Substitutions in a helical minibinder against a Spirosoma DUF3347 protein

The starting design was an 85-residue minibinder that laid two helices against its target, a DUF3347 domain-containing protein from Spirosoma. All structures and outcomes here were computed, and none was tested experimentally.

Target: MKRYPLAVVCSLVISLLSACSQHRHEADHASDSQNKAATVSLPLFTSAEPRVKDQIRDWLKVYFTVNQALINDRLAPAKSAVANLLSTTNKVVMSGLTEEQMDFYFIQSAKLKTDLLIISQSTDIEQARSGLAGVSEAMYALVKAFRVNTAPLYYQYCPMARNNQGATWLSETEELLNPYMGQLMLNCGRTQEKLN

Starting design: PEPTEEEKEEIEEILDEYLDEILEEMMEEFFQTTELLIEIAIDNGGGSPPAIPAIAKAATAHTIAYYFAVRRLREYIKDQVTRRL

This is the structural model for those sequences.
């Protein structure tokens, strides 16, 4: 504890207390069926700065590497890919975005970065898969809203994932290769939405 | 002599670029600090599997709150400078 400045520790405590209050309010709202409809009512931006779209596209490529590692039940490659992805999420590109685009980009990027940190800190594959759920939701939101993909993507869902909590992922193919169940049950799921 | 409307627009574009760069730098530094703070929170007793999702959600909410504070500061500075053009 003495290795860290008091101001840094105090900022964490105050911020976490504020965030917990705001989180409880959003959690109450999240149990509402209207919060689940957020995946249906995502913004569809008519245009966006090409550099921002390219950044999201680069994130997406690494995301598929993480998926592939977890499909094969391999934690170490997944954490390695996440480390590469994290290094790019520290570089922020906002130039040329409207205020609405900027707000959406930061909200989803914050969610993305936090869940990538969970994967990077994981010590077992189920922890990593727990983080993948949030990463997948943030990636889906970014890819859809900014119209990033040039070829079709498949937003897939398995109700048995994460101990029957259910979880989604993005795939380049319609074939079900489940990153949560891995080799135990690769074909669990269905395509929930085709993007493009 | 007073700047033309075209010159005012050029100055505002340059100002926007500078403020965007500052905001980007502030967010990059904040992300690095947040990573460190999450690490500290996990090490100090939040490292159990049930606590990690709660820490992540708190960190996300904090990051979002910080972003809106920085964005409001950016708009305030832009407004103050633009009024003096």
């Amino acid at each position: 504890m003495k290795r860290y400045p008091l101001a840094v520790v105090c900022s964490l405590v105050i911020s976490l207390l504020s965030a917990c209050s705001q989180h409880r309010h959003e959690a109450d709202h999240a149990s509402d069926s209207q919060n689940k409809a957020a995946t249906v009512s995502l913004p569809l931006f008519t245009s966006a700065e090409p550099r921002v779209k390219d950044q999201i596209r680069d994130w997406l490529k690494v995301y598929f590497t993480v998926n592939q590692a977890l499909i094969n039940d391999r934690l170490a490659p997944a954490k390695s890919a996440v480390a590469n992805l994290l290094s790019t999420t520290n570089k922020v590109v906002m130039s040329g975005l409207t205020e609405e685009q900027m707000d959406f980009y930061f909200i989803q990027s914050a969610k993305l970065k936090t869940d990538l940190l969970i994967i990077s800190q994981s010590t077992d594959i189920e922890q990593a898969r727990s983080g993948l759920a949030g990463v997948s939701e943030a990636m889906y939101a970014l890819v859809k809203a900014f119209r990033v993909n040039t070829a079709p993507l498949y937003y897939q869902y398995c109700p048995m994932a994460r101990n029957n909590q259910g979880a989604t992922w993005l795939s380049e193919t319609e074939e079900l290769l489940n990153p949560y169940m891995g080799q135990l049950m690769l074909n669990c799921g269905r395509t929930q939405e085709k993007l493009n | 002599p007073e700047p033309t409307e075209e010159e005012k627009e050029e100055i505002e574009e340059i100002l926007d670029e500078y403020l965007d760069e500052i905001l980007e730098e502030m967010m990059e530094e904040f992300f690095q600090t947040t990573e460190l703070l999450i690490e500290i929170a996990i090490d100090n007793g939040g490292g159990s599997p049930p606590a990690i999702p709660a820490i992540a959600k708190a960190a996300t909410a904090h990051t979002i709150a910080y972003y809106f504070a920085v964005r409001r500061l950016r708009e305030y500075i832009k407004d103050q400078v633009t009024r003096r053009l």

On the binder's first helix, Leu23, Glu24 and Glu28 lay along the target loop from Lys91 to Met94, while Met27, Phe31 and Glu35 reached target Phe106 and Lys113. The second helix followed the target from Glu99 to Ile118 and also touched its Ser15. Each mutant was compared with the baseline, the best design up to that point.

1. I38E and F68M came together. Binder Ile38 had grazed target Leu117, and Phe68 had packed against target Asp103 and Ile107. Relative to the baseline, the pair greatly weakened the predicted association. Glu38 rested on Leu117, while Met68 only brushed Asp103. A charge against a leucine and the loss of a broad aromatic face could each have been costly.

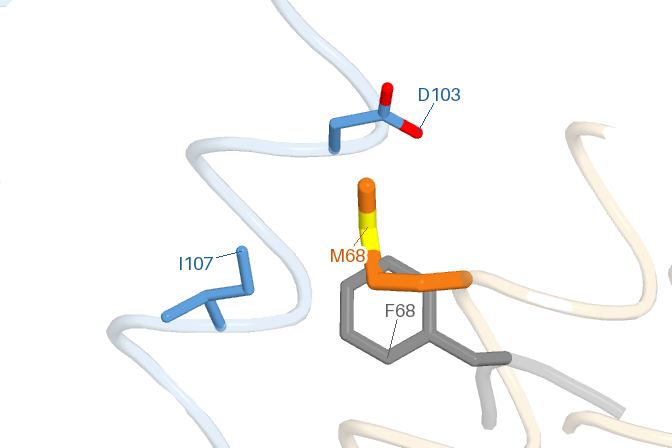
F68M beside target Asp103 and Ile107, with the old side chain gray, the new one orange and target residues blue. Throughout, dashed lines are the polar contacts of just the one model drawn; the text follows the consensus of the predictions, so the two can differ.

2. P49K replaced a proline in the binder's second helix that lightly touched target Gln127. With it introduced, predicted binding stayed about the same. The lysine was just as marginal a neighbor of Gln127, so little seemed to have been exchanged.

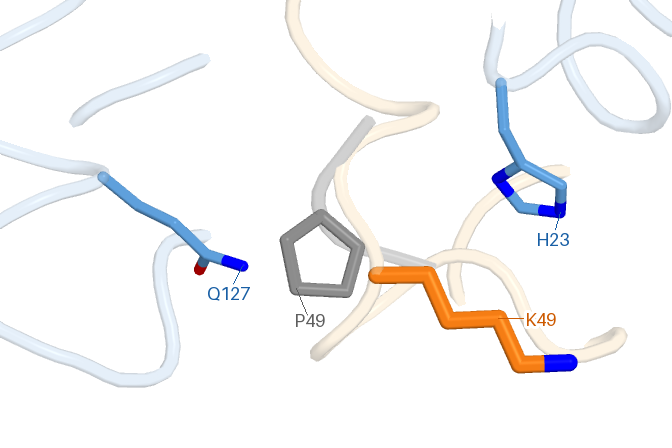
P49K with target His23 and Gln127.

3. L23E put a charge where the binder's leucine had packed on target Met94. Once it was introduced, the modelled interaction persisted much as before. Glu23 hardly reached Met94, and the binder shifted, losing its Arg71 salt bridge to target Asp103 but picking up target Val13, Gln121 and Gln127. Those gains may have offset the losses.

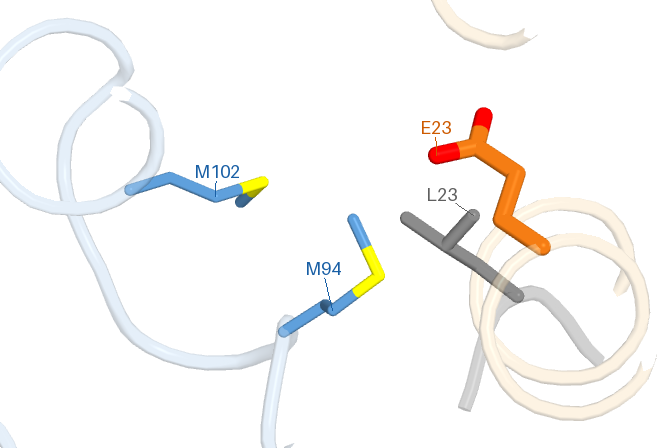
L23E with target Met94 and Met102.

4. I40L was paired with R71H. Binder Ile40 had no steady partner, whereas Arg71 formed salt bridges with target Glu99 and Asp103. The mutant was predicted to bind far more loosely. Leu40 stayed free of the target, His71 hydrogen-bonded to Glu99 without either salt bridge, and the pose moved. A shorter, mostly neutral histidine probably suited this acidic patch poorly, though I40L may have contributed.

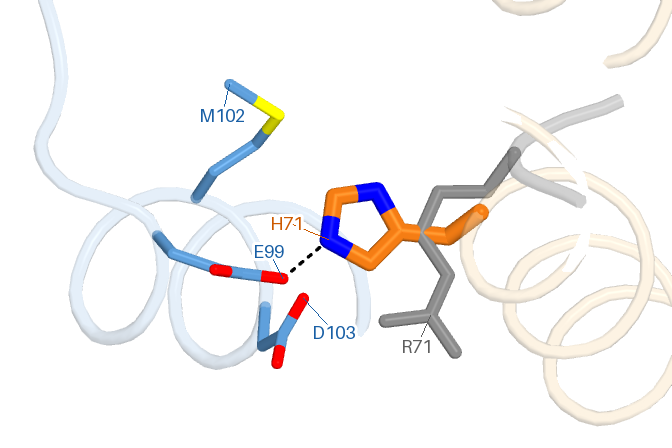
R71H with target Glu99, Met102 and Asp103.

5. E24V removed a binder glutamate that lay against target Val93 and Met94 and hydrogen-bonded to the Met94 backbone. The model suggested no real effect on recognition. Val24 kept the Met94 packing in a shifted pose but could not make the side-chain hydrogen bond, which was apparently dispensable in this design.

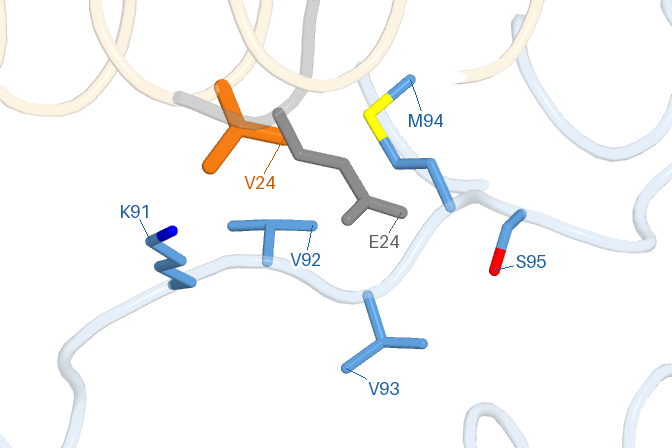
E24V beside the target loop from Lys91 to Ser95.

6. M27L and E28R changed adjacent binder residues. Met27 had packed on target Phe106, and Glu28 on target Lys91 and Val92, with a hydrogen bond to the Val92 backbone. The pair gave essentially no change in predicted affinity. The binder shifted, Leu27 touched both Phe106 and Val92, and Arg28 found no lasting partner. The leucine's added packing may have balanced the glutamate's loss.

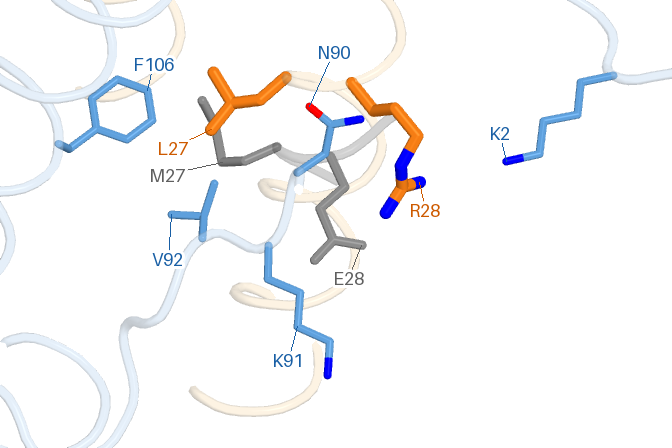
M27L and E28R near target Lys91, Val92 and Phe106.

7. E24A trimmed the binder glutamate at target Val93 and Met94 to a methyl group. Relative to the baseline, it left the predicted association about the same. Ala24 only skimmed Val92 and Met94. Like the valine, it suggested that the starting design depended little on this side chain.

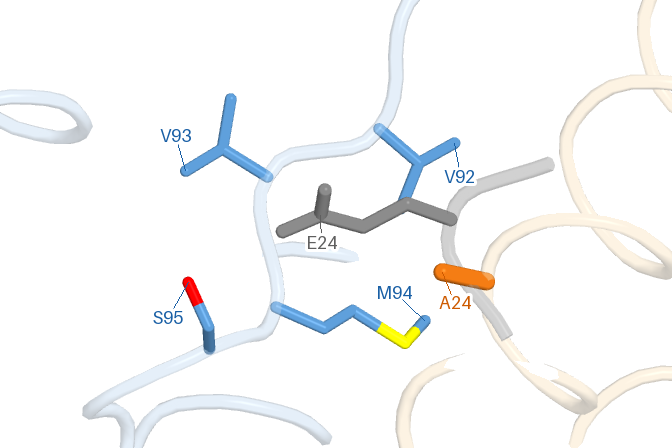
E24A beside target Val92, Val93, Met94 and Ser95.

8. L15A and E39V both fell in the binder's first helix. Leu15 had no regular target contact, and Glu39 grazed target Gln121. With both introduced, predicted binding improved, and this mutant became the baseline. Ala15 remained out of contact and Val39 still only grazed Gln121, so the contacts at these positions did not explain the gain, and neither substitution could be credited alone.

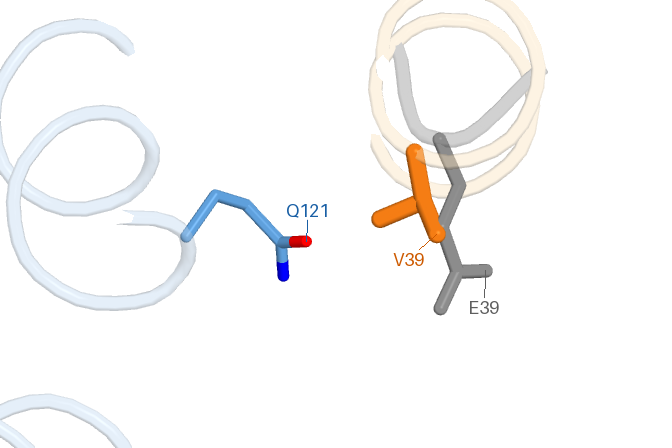
E39V near target Gln121, with the old binder laid onto the new pose.

9. F31M exchanged a binder ring that had packed on target Asn90, Val92 and Lys113 for a flexible chain. Once it was introduced, the modelled interaction strengthened, and it was carried forward with L15A and E39V. Met31 packed on Asn90 and Phe106, and its backbone hydrogen-bonded to Lys113. Binder Thr60 and Ile64 settled against target Ala110, and binder Gln32 bonded to target Lys2. Methionine probably fitted this partly polar site more easily than the rigid ring, letting both helices sit better.

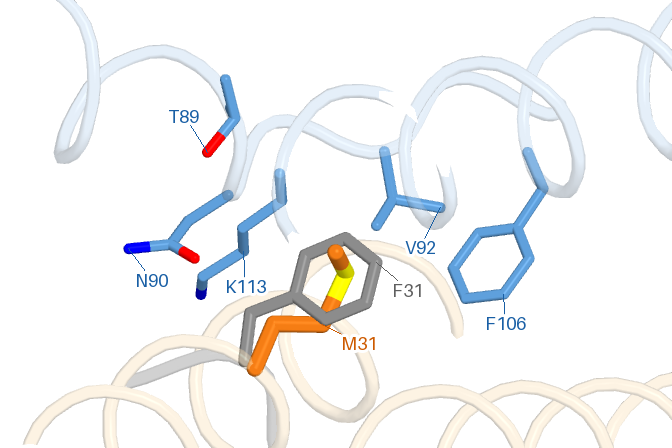
F31M among target Asn90, Val92, Phe106 and Lys113, with the old binder laid onto the new pose.

10. T33L enlarged a binder threonine that had just reached target Tyr4. The mutant was predicted to be a looser binder than the baseline. Leu33 packed on target Leu12, but the pose shifted, and binder Asp20 and Glu24 lost contacts the baseline had made with target Ser95, Arg51 and Val93. The new hydrophobic contact seemed to come at the expense of the fit further along the helix.

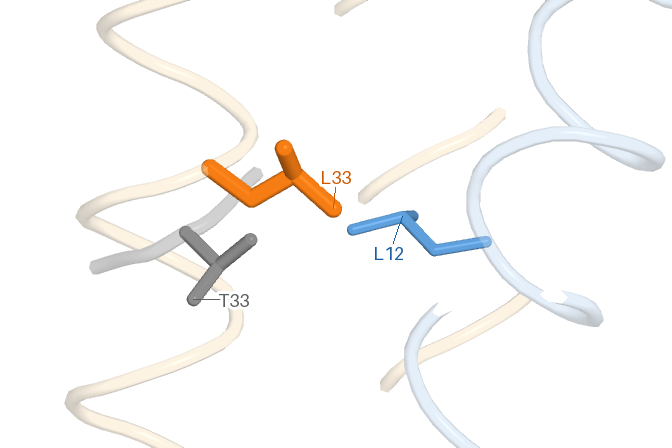
T33L beside target Leu12, with the old binder laid onto the new pose.

11. E35L replaced a binder glutamate that formed a salt bridge with target Lys113 and a hydrogen bond with target Asn90. The model suggested that this hindered recognition. Leu35 made only glancing contact with target Leu86, Lys113 and Leu117. It most likely gave up well-matched polar interactions without gaining real hydrophobic packing.

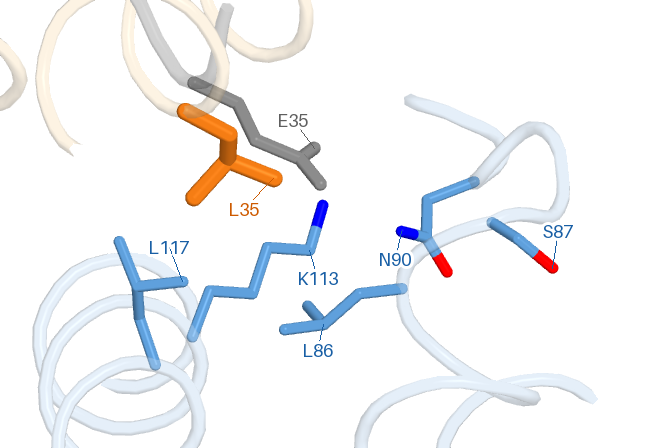
E35L among target Leu86, Asn90, Lys113 and Leu117.

12. T34F came with I42Q. Binder Thr34 had packed on target Leu12, and Ile42 on target Gln121. The result was a large loss in predicted affinity. Phe34 lay on target Thr114 and Leu117 instead, Gln42 hydrogen-bonded to the Gln121 backbone, and the shifted binder lost contacts with target Arg51, Val93 and Ser95. The ring may have been too bulky, but its effect could not be separated from the glutamine's.

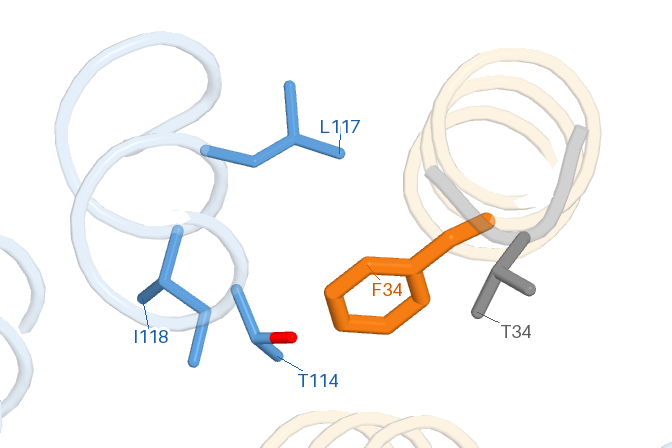
T34F near target Thr114, Leu117 and Ile118, with the old binder laid onto the new pose.

13. P3Y changed a proline near the binder's N-terminus that had no settled target contact. Relative to the baseline, the predicted association was about the same. Tyr3 found no partner either. The hydrogen bonds from binder Met31 to target Lys113 and from binder Gln32 to target Lys2 disappeared as packing rearranged elsewhere, suggesting that neither was essential.

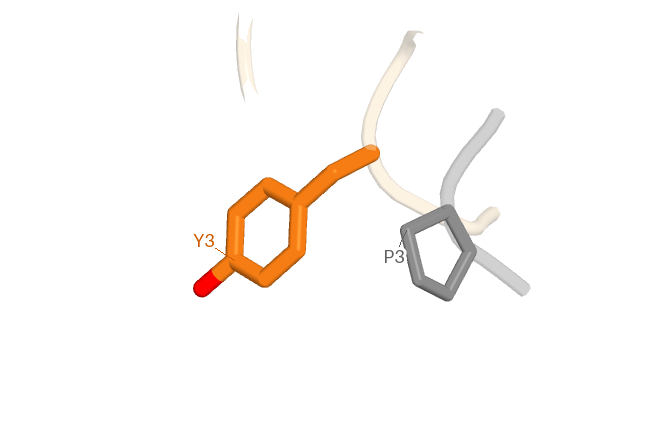
P3Y, with no target residue close enough to draw.

14. L37A was combined with S48L. Binder Leu37 had packed on target Leu12, while Ser48, in a loop, had no consistent partner. With both introduced, predicted binding weakened sharply. Neither new residue held a target contact, the pose moved, and binder Glu24 lost its links to target Arg51, Val93 and the Met94 backbone. Removing the leucine-to-leucine packing was a plausible cause, although a hydrophobic residue in the loop might also have hurt.

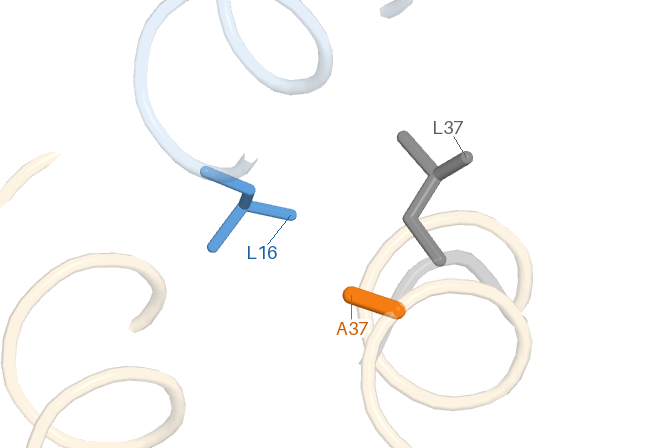
L37A near target Leu16, with the old binder laid onto the new pose.

15. P49K was tried again on the current baseline, where the binder's proline still skimmed target Gln127. This time the modelled interaction weakened. Lys49 formed a salt bridge with target Asp124, but the binder shifted and lost contacts with target Arg51, Val93 and Ser95. Since the same substitution had been neutral in the starting design, the cost probably lay in disturbing this baseline's particular pose.

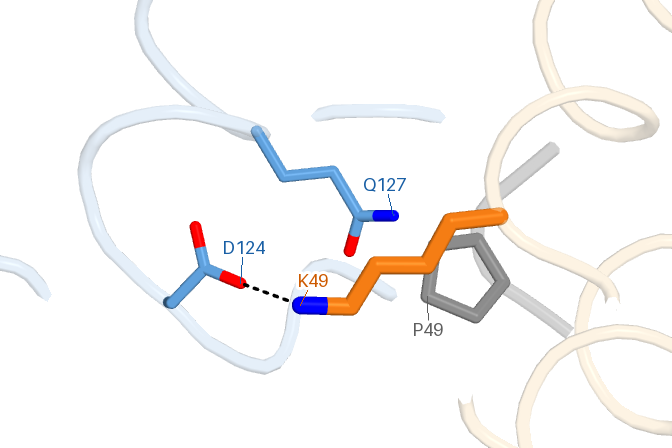
P49K with target Asp124 and Gln127.

16. R71N shortened the binder arginine that packed on target Glu99 and Met102 and formed salt bridges with Glu99 and Asp103. The mutant was predicted to bind less tightly. Asn71 managed only a hydrogen bond to Asp103. Made alone, this substitution supported what the histidine had hinted at, that the acidic patch favored a long, positively charged side chain.

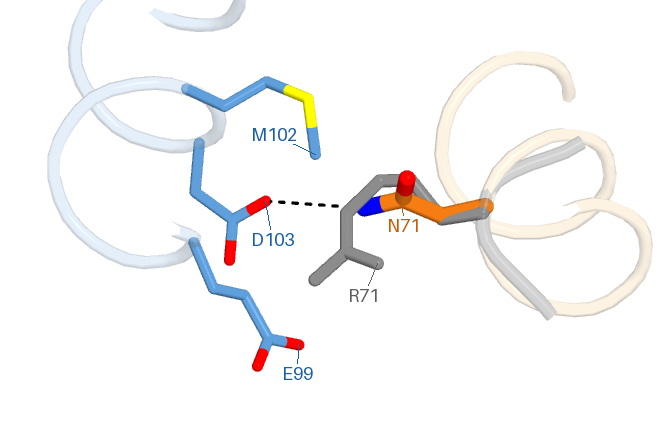
R71N with target Glu99, Met102 and Asp103.

17. E21K and A69D altered the charge of each binder helix, at positions with no steady target contact. The model suggested that recognition was severely hindered. It could not place the mutant on the target with confidence, so no new contacts could be read. Aspartate is a poor helix former and may have upset the binder's own fold, but that was conjecture, and either substitution could have been responsible.

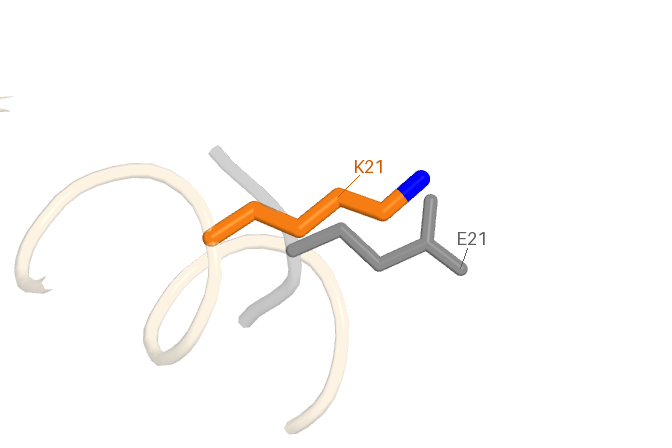
E21K in the mutant laid onto the earlier design's pose, with no target residue near enough to draw.

18. K57R kept the charge of a binder lysine that formed a salt bridge with target Asp32. It brought a loss in predicted affinity. Arg57 held no stable contact, and the binder shifted, again breaking the links from its Glu24 to target Arg51, Val93 and the Met94 backbone. Charge alone was apparently insufficient, and the broader guanidinium group may have fitted less well.

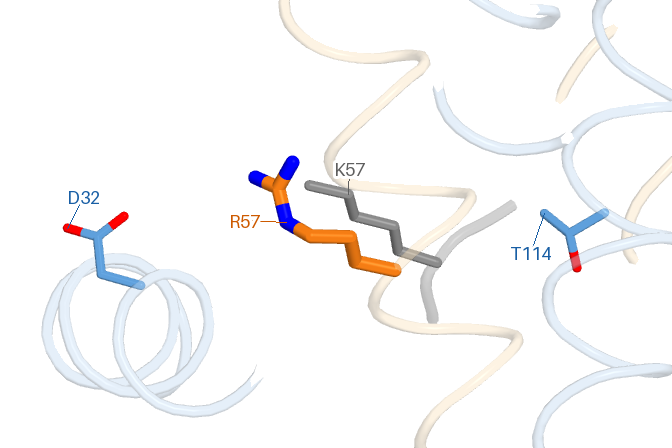
K57R with target Asp32 and Thr114.

The best design was mutant 9, which carried L15A, F31M and E39V. It had a confidently modelled interface and was predicted to bind far better than the starting design.

Final design: PEPTEEEKEEIEEIADEYLDEILEEMMEEFMQTTELLIVIAIDNGGGSPPAIPAIAKAATAHTIAYYFAVRRLREYIKDQVTRRL

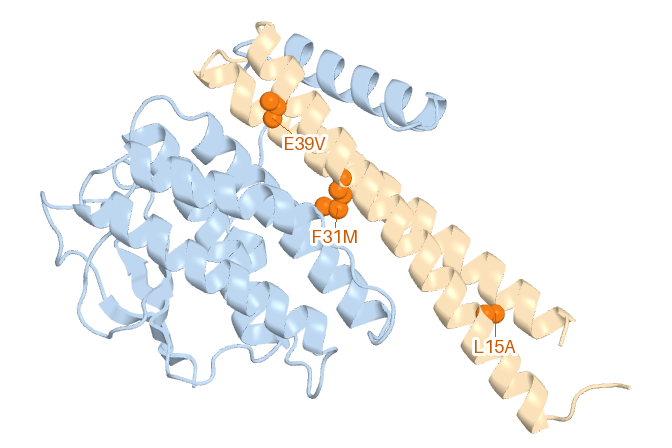
The final complex, with the target pale blue, the binder pale orange and the side chains that differ from the start as orange spheres.

For this target, the predictions favored a hydrophobic middle flanked by matched charges. In the middle, binder Met31 did better than phenylalanine beside target Asn90 and Phe106, and Met27, Thr63 and Tyr67 also packed on Phe106. Single substitutions supported keeping Glu35 against target Lys113 and Asn90, Arg71 against target Glu99 and Asp103, and Lys57 against target Asp32. Binder Leu37 and Thr34 on target Leu12, Phe68 on target Ile107, and Ile42 on target Gln121 also looked worth keeping, though they were changed only in pairs. Ala15 and Val39 helped as a pair, for unexplained reasons.

The predictions argued against stripping the charge from binder positions 35 and 71, swapping Lys57 for arginine, or adding bulk at position 33 and possibly 34. Positions 23 and 24 tolerated change in the starting design, but in the improved one, every mutant that pulled Glu24 away from target Arg51 and Val93 fared worse. A new local contact was therefore best judged by whether the rest of the binder stayed seated.